Substitutions in a minibinder against a thioesterase

The binder covered a thioesterase surface made up of one face of a helix, the neighbouring β-strands and a loop bearing a tryptophan. The target came from the Terrabacteria group, and the binder was a 63-residue miniprotein. All structures were predicted, and every binding outcome was computed from them rather than measured.

Target sequence: MAEFENVQPGREGKLERDVDDSLLTSHVGGRGIFATPAMVGLMEQCSHKSVEPLLPEGFTTVGFEVCVKHLAPTEPGGHVTVTSRLNRVEGHKLWFDVECHEGEKLCGTGTHRRMIVPAWPR

Starting binder: DENYVEVFVSMEYKGKFYTFEYPVPKEEYDEDTDYVIRYIYYPETNEVEFFFKNGKSRRFKLQ

In silico complex, binder last:
Amino acid sequence: MAEFENVQPGREGKLERDVDDSLLTSHVGGRGIFATPAMVGLMEQCSHKSVEPLLPEGFTTVGFEVCVKHLAPTEPGGHVTVTSRLNRVEGHKLWFDVECHEGEKLCGTGTHRRMIVPAWPR
Amino acid sequence: DENYVEVFVSMEYKGKFYTFEYPVPKEEYDEDTDYVIRYIYYPETNEVEFFFKNGKSRRFKLQ
């Protein structure tokens, strides 16, 4: 009996965000630009949210690996779309492919790993 | 230092998403066992402790 049988390769996530001040680098003499750590954070959130509804009550995921390249900048006010695709499941280990786009422009790409773990009881 | 790997852990707790990084000597890093298997939240100090397959743990503030 598979405890997490609904968590299968091919599961996708999508997250859209306007790049506001909270997602920018710190910058002297001007406005910042879309920060790499912010893009990674959106990729992690997208991956987590894509599978969270499929988990039994009392379980969540914890990220433990991120391998991502930030390939193109996004100016303040730009609109980004982050996608994830679950491509591999081994027991509680989950492998995601992640991308970030601004329109047709590929801004970032990489892989991300999460582990299904018991959620801490309140 | 080139003798260290930056290990990354992230979690969602009560609607907020947290990311933590910490260095591990390359000699001690093993990708086959350096992954999280559970966590504990400590309300009195607002901390989380991640437990790894290799038996070690790391504790962080959620500030």
């Amino acid at each position: 009996m598979a405890e997490f049988e609904n968590v299968q390769p091919g599961r996708e996530g999508k997250l859209e965000r306007d790049v506001d001040d909270s997602l920018l680098t710190s910058h002297v003499g001007g406005r910042g630009i879309f920060a790499t750590p912010a893009m990674v954070g959106l990729m992690e959130q997208c991956s987590h949210k894509s599978v969270e509804p499929l988990l039994p009550e009392g379980f969540t995921t914890v990220g433990f690996e991120v391998c991502v390249k930030h390939l193109a900048p996004t100016e303040p006010g730009g609109h980004v779309t982050v996608t994830s695709r679950l491509n591999r499941v081994e027991g509680h280990k989950l492998w995601f492919d992640v991308e970030c786009h601004e329109g047709e422009k590929l801004c970032g790409t990489g892989t991300h790993r999460r582990m299904i773990v018991p959620a801490w009881p309140r | 230092d080139e003798n260290y790997v930056e290990v990354f852990v992230s979690m969602e707790y009560k609607g907020k998403f947290y990311t933590f990084e910490y260095p591990v000597p390359k000699e001690e890093y093993d990708e086959d066992t350096d992954y999280v298997i559970r966590y504990i939240y400590y309300p009195e100090t607002n901390e989380v402790e991640f437990f790894f397959k290799n038996g070690k743990s790391r504790r962080f503030k959620l500030q």

Each variant was made from the best binder so far, called the parent, and compared with it.

Variant 1. F8S and M11F changed the binder's first strand, where F8 had rested on target V66 and M11 had grazed target T61, V62 and R114. The pair left predicted binding about unchanged, and the parent was kept. S8 still touched V66, hydrogen-bonded to target E44 and paired with the backbone of target F64 and E65. F11 remained peripheral. The polar contacts may have offset the lost ring at position 8, but neither substitution was tested alone.

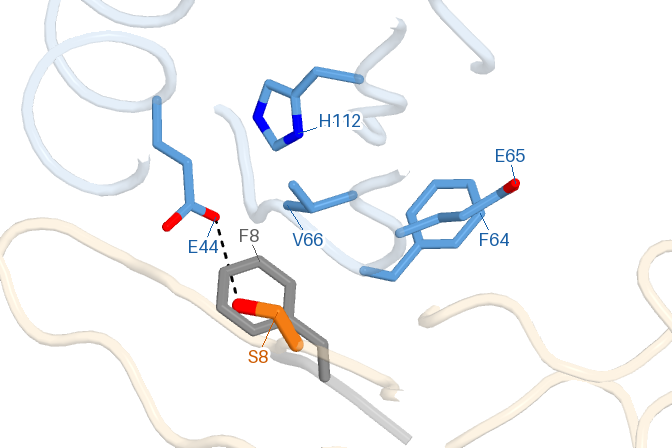
F8S beside target E44, F64, E65, V66 and H112, with the old side chain gray, the new one orange and target residues blue. Here and below, any dashes link polar atoms that lie close in one sampled model; some don't hold up in repeat predictions, and the text doesn't count them.

Variant 2. D32L replaced a loop aspartate that had only brushed target K93. Predicted affinity decreased, and the substitution was dropped. The variant could not be placed on the target with confidence, so its contacts offered no explanation.

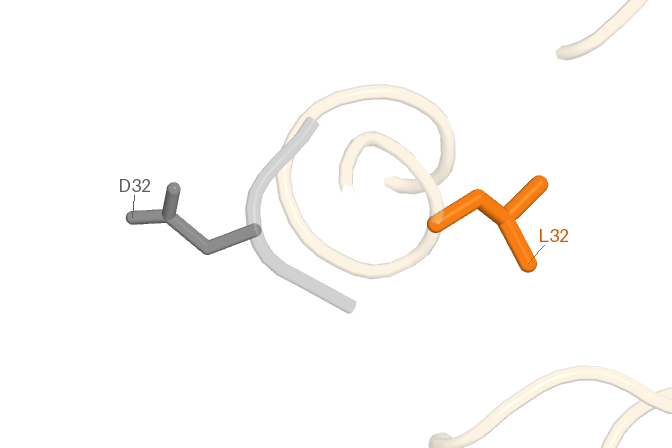
D32L laid onto the parent's pose, with no target residue near enough to draw.

Variant 3. V7R changed a first-strand valine that had no consistent contact with the target. The resulting binder was predicted to be much tighter and became the parent. R7 hydrogen-bonded to the backbone of target F64, while binder V9 and V36 gained packing on target V62 and F64, respectively. Binder E31 no longer lay near the like-charged target E65, although binder T19 lost its bond to target E44. Arginine's long reach to the backbone probably helped secure the strand.

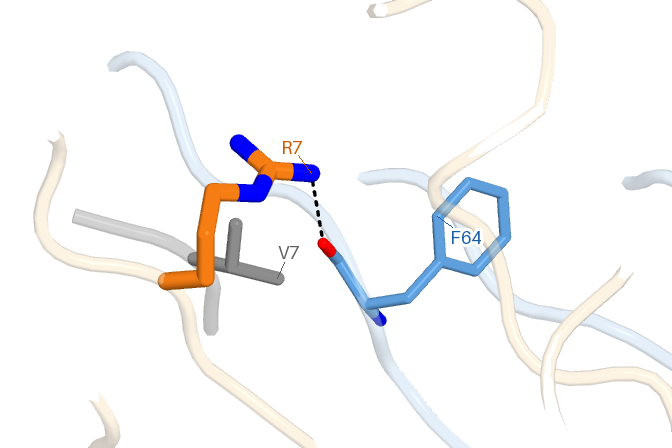
V7R beside target F64.

Variant 4. Y39H replaced a third-strand tyrosine that had lain against target V117, A119 and W120 and hydrogen-bonded to the W120 backbone. The model showed a large loss in affinity, and the parent stood. H39 retained only A119, and binder I40 also lost contact with W120. The smaller ring apparently could not span this patch and reach the backbone as tyrosine had.

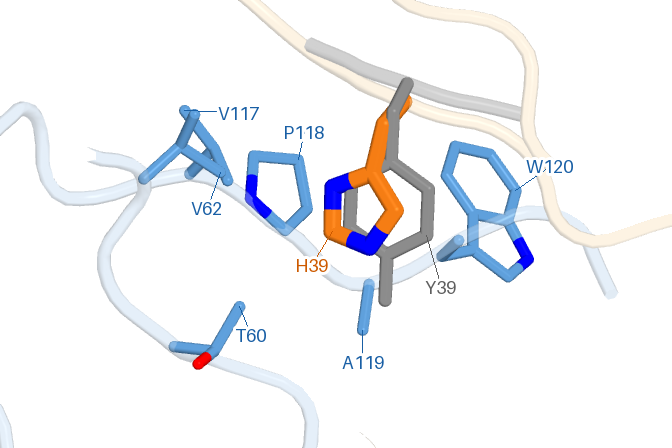
Y39H with target T60, V62 and V117 through W120.

Variant 5. V36M lengthened a loop residue that had sat on target V62 and F64. This variant was predicted to associate far less readily than the parent and was set aside. M36 touched V62 and target V117 but not F64. Binder Y39 lost its bond to the target W120 backbone, and binder F50 left V62. The longer side chain may have fitted poorly enough to displace neighbouring contacts.

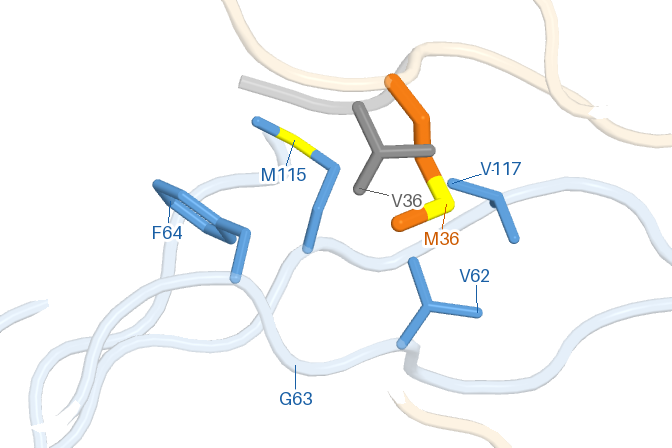
V36M among target V62, G63, F64, M115 and V117.

Variant 6. R38L removed a third-strand arginine that had made only glancing contact with target V117. Computed binding was down, so the parent remained. L38 was similarly marginal, and binder V36 gained packing on target M115. These contacts did not explain the decline.

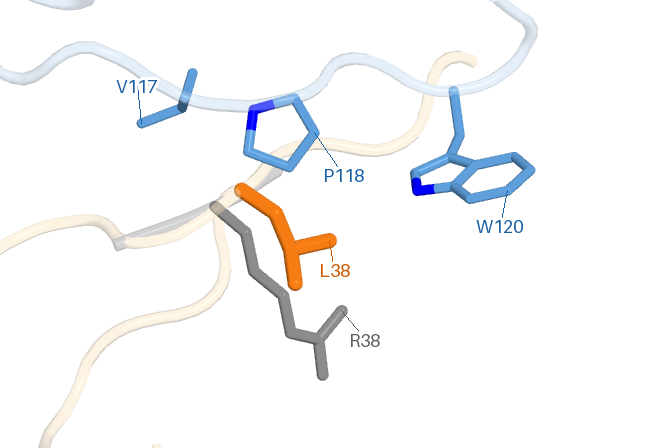
R38L near target V117, P118 and W120.

Variant 7. S10T was combined with R38T. Binder S10 had hydrogen-bonded to target E44 and R114 and paired with the backbone of target G63, while R38 had skimmed target V117. The substitutions weakened predicted binding and were not kept. T10 held E44 and G63 but lost R114, and T38 packed against target P118 and bonded to its backbone. Binder Y35 and V36 both came away from target F64. Those losses may have outweighed the gains, though neither substitution could be blamed individually.

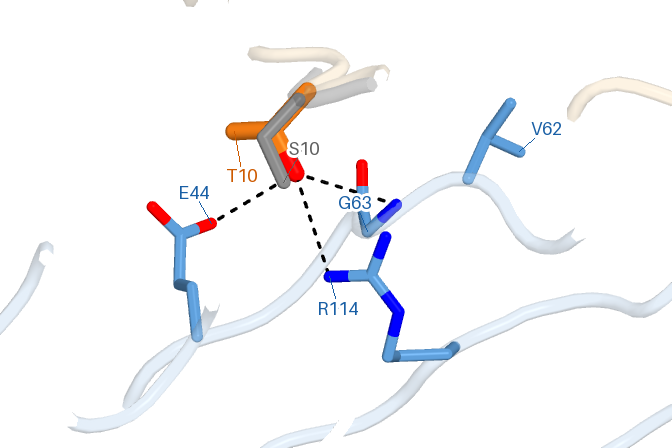
S10T with target E44, V62, G63 and R114.

Variant 8. M11L and Y13F altered the first strand, where M11 had lightly touched target T61, V62 and R114 and Y13 had lacked a stable target contact. Modelled affinity increased, and both were carried forward. L11 grazed target T60, T61 and V62, and F13 just reached target W120. Binder S10 added a hydrogen bond to the target G63 backbone, and binder T19 regained its bond to target E44. With so little direct contact, the pair may have helped by seating the strand better.

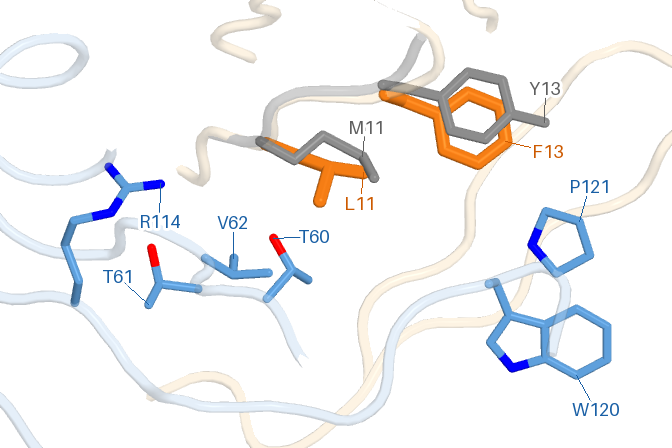
M11L and Y13F near target T60, T61, V62, R114, W120 and P121.

Variant 9. Y35I replaced a loop tyrosine that had covered target F64, K93 and M115. The result was predicted to bind about as tightly as the parent, which was retained. I35 kept only F64, while binder F13 settled against target W120. Hydrophobic contact with F64 may have been enough here, or the added W120 packing may have compensated.

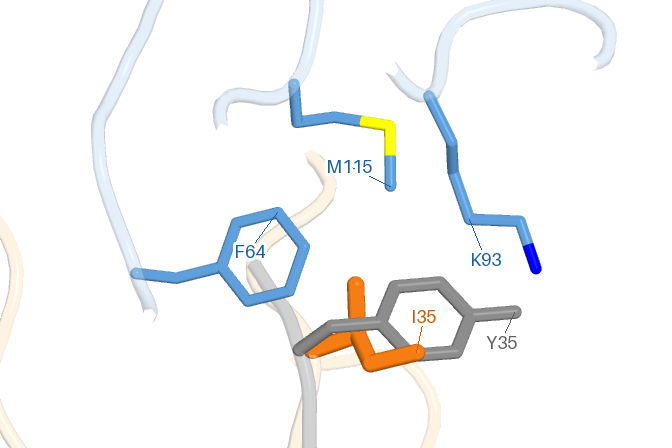
Y35I beside target F64, K93 and M115.

Variant 10. L11I and Y39E were made together. L11 had lain at the fringe of target T60, T61 and V62, while Y39 had contacted target V62, V117, A119 and W120 and bonded to the W120 backbone. The binder showed a predicted loss in affinity and was discarded. I11 packed against V62, and E39 kept A119 and formed a salt bridge with target R122. The new charge pair probably did not repay the lost tyrosine contacts, in line with Y39H, although L11I could have contributed.

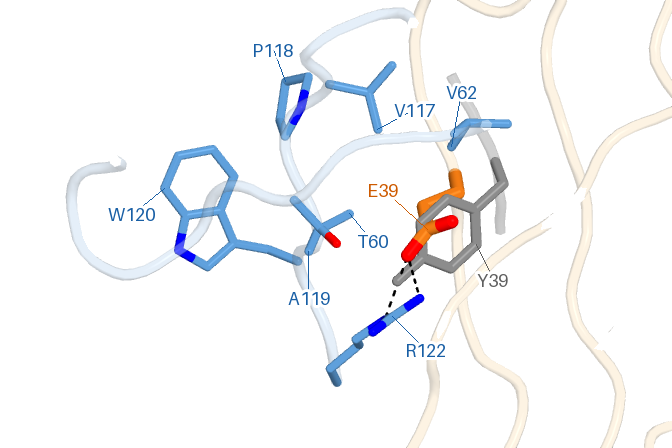
Y39E with target V62, V117, A119, W120 and R122.

Variant 11. F17I changed a second-strand phenylalanine that had lain across E44, Q45 and H48 of the target helix. Association was predicted to be far less favorable, and the parent stayed. I17 scarcely reached E44 and Q45, and hydrogen bonds from binder S10 to target R114 and from binder E12 to H48 disappeared. A shorter, branched side chain seemed unable to cover the helix as the flat ring had.

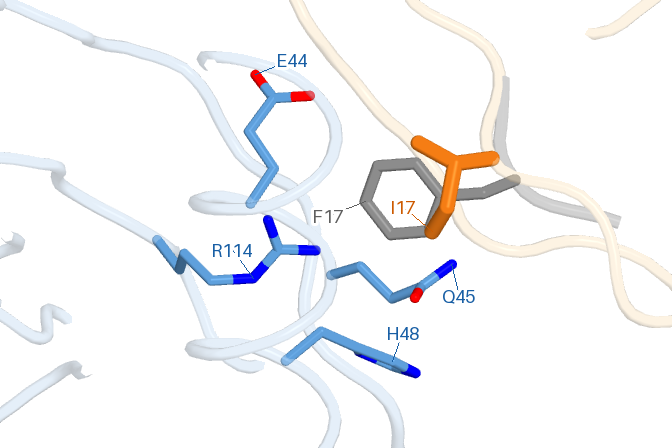
F17I facing target E44, Q45, H48 and R114.

Variant 12. F8A was paired with E12K in the first strand. F8 had contacted target E44, F64, E65, V66 and H112, while E12 had packed against and hydrogen-bonded to target H48, close to the like-charged target E52. Computed binding was roughly flat, and neither was adopted. A8 made only faint contacts, whereas K12 stayed against H48 and formed a salt bridge with E52. Better charge matching may have balanced the lost packing, or both changes may have mattered little.

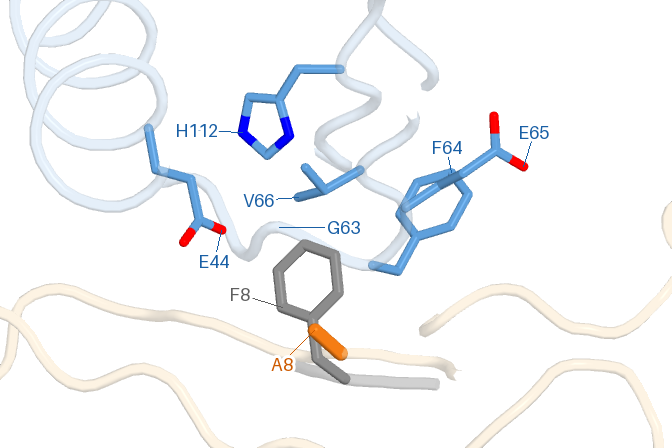
F8A with target E44, G63 through V66 and H112.

Variant 13. L11F and R38M replaced residues in light contact with the target, L11 at T60, T61 and V62, and R38 at V117. Together they greatly weakened predicted binding and were dropped. F11 stayed marginal, and M38 lay against target P118 and W120. Binder S10, T19 and Y39 lost hydrogen bonds to target G63, E44 and W120, respectively. Because F11 had been tolerated in variant 1 and R38L alone had hurt, R38M was the likelier cause, though it was not isolated.

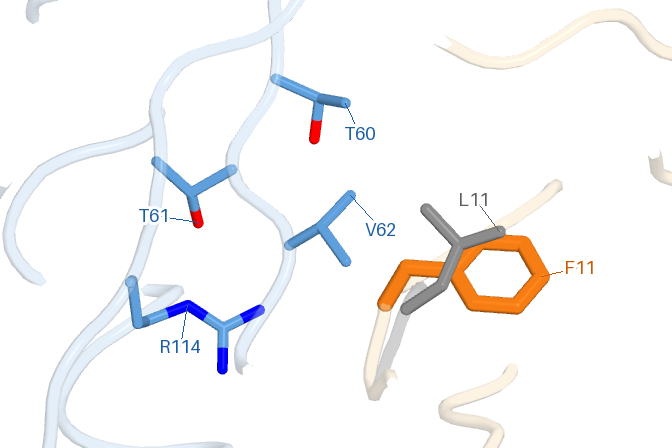
L11F near target T60, T61, V62 and R114.

Variant 14. V36P put proline in place of the loop valine that had rested on target V62 and F64. Predicted affinity rose, and this variant became the parent. P36 kept the same partners, binder V9 regained V62, and binder E12 formed a salt bridge with target K49, while binder T19 lost its bond to target E44. Unlike methionine, compact proline preserved the local packing, and it may also have stiffened the loop in a suitable shape.

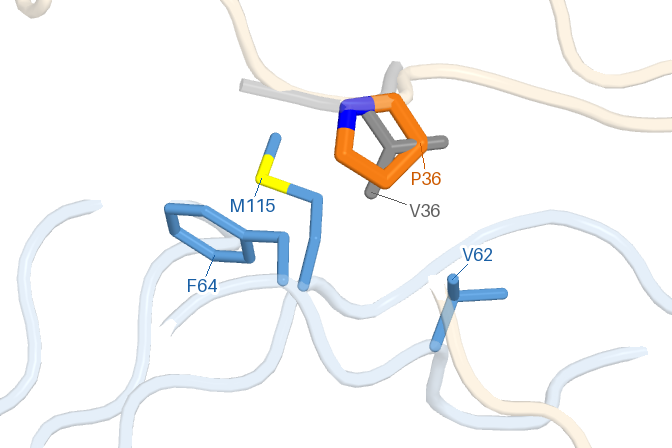
V36P beside target V62, F64 and M115.

Variant 15. L11R introduced a charge where leucine had brushed target T60, T61 and V62. The resulting binder was modelled as much looser than the parent and was not kept. R11 formed a salt bridge with target E52, hydrogen-bonded to T60 and packed against T60 and V62. However, binder F8 and E12 lost packing on target E44 and H48, respectively, and binder S10 lost a bond to target G63. Accommodating the long, charged side chain probably disturbed the rest of the strand.

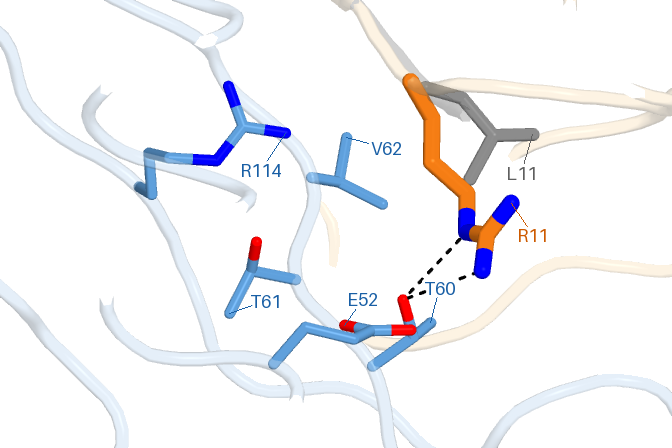
L11R with target E52, T60, T61, V62 and R114.

Variant 16. R7M and Y39T replaced residues that had hydrogen-bonded to the target backbone, at F64 and W120, respectively. Y39 had also covered target V117, A119 and W120. A large loss in predicted affinity followed, and the parent stood. M7 only grazed F64, and T39 kept just the W120 packing, so neither backbone bond survived. The earlier single substitutions at these positions suggested that both changes contributed.

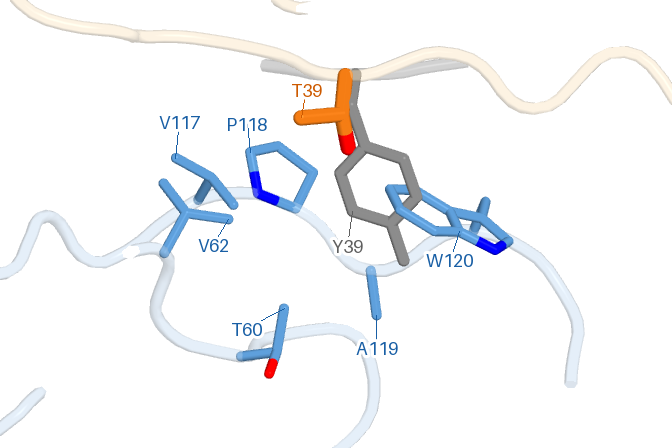
Y39T with target T60, V62 and V117 through W120.

Variant 17. F17I was made in the parent carrying P36, where F17 had rested on target E44 and Q45. The variant was expected to associate less readily and was set aside. I17 held only Q45, binder S10 again lost its bond to target R114, and binder E12 lost its salt bridge with target K49. The penalty was smaller than in variant 11, but again suggested that the ring supported nearby polar contacts.

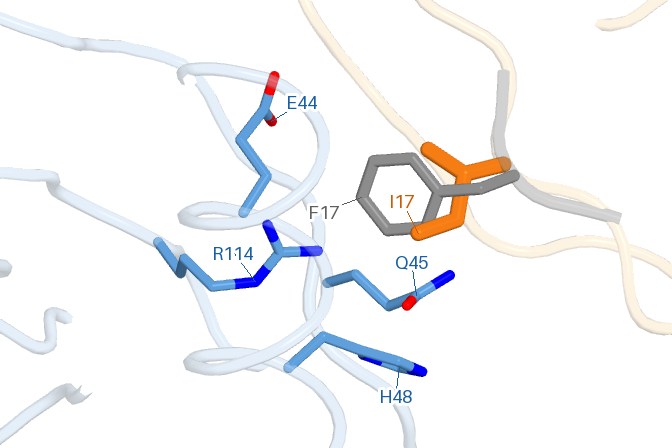
F17I beside target E44, Q45, H48 and R114.

The best design overall was variant 14, which carried V7R, M11L, Y13F and V36P. It was predicted to bind far better than the starting binder, and its interface was modelled with confidence.

Final binder: DENYVERFVSLEFKGKFYTFEYPVPKEEYDEDTDYPIRYIYYPETNEVEFFFKNGKSRRFKLQ

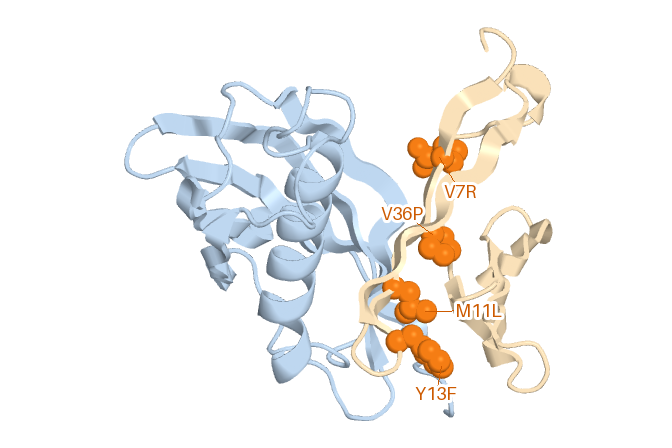
The final complex, with the target pale blue, the binder pale orange and side chains that differ from the start as orange spheres.

Along the target strand, the predictions favored a binder strand held by hydrogen bonds, with arginine at position 7 reaching the target F64 backbone and serine at 10 engaging target G63, E44 and R114. They favored aromatic residues on either side: phenylalanine at 17 against the target helix, and tyrosine at 39 across target V117, A119 and W120, bonded to the W120 backbone. Target V62 and F64 were best served by a compact residue at binder position 36, with proline ahead of valine. Leucine at 11 and phenylalanine at 13 were favored as a pair. Binder position 35 tolerated isoleucine, and position 8 tolerated small residues, though only alongside another substitution.

The predictions disfavored methionine at 36, arginine at 11, isoleucine at 17 and leucine at 32, along with every variant that replaced binder Y39 or R38, even though R38 made little direct contact. New salt bridges brought no predicted gain when they came at the expense of established packing and bonds to the target backbone.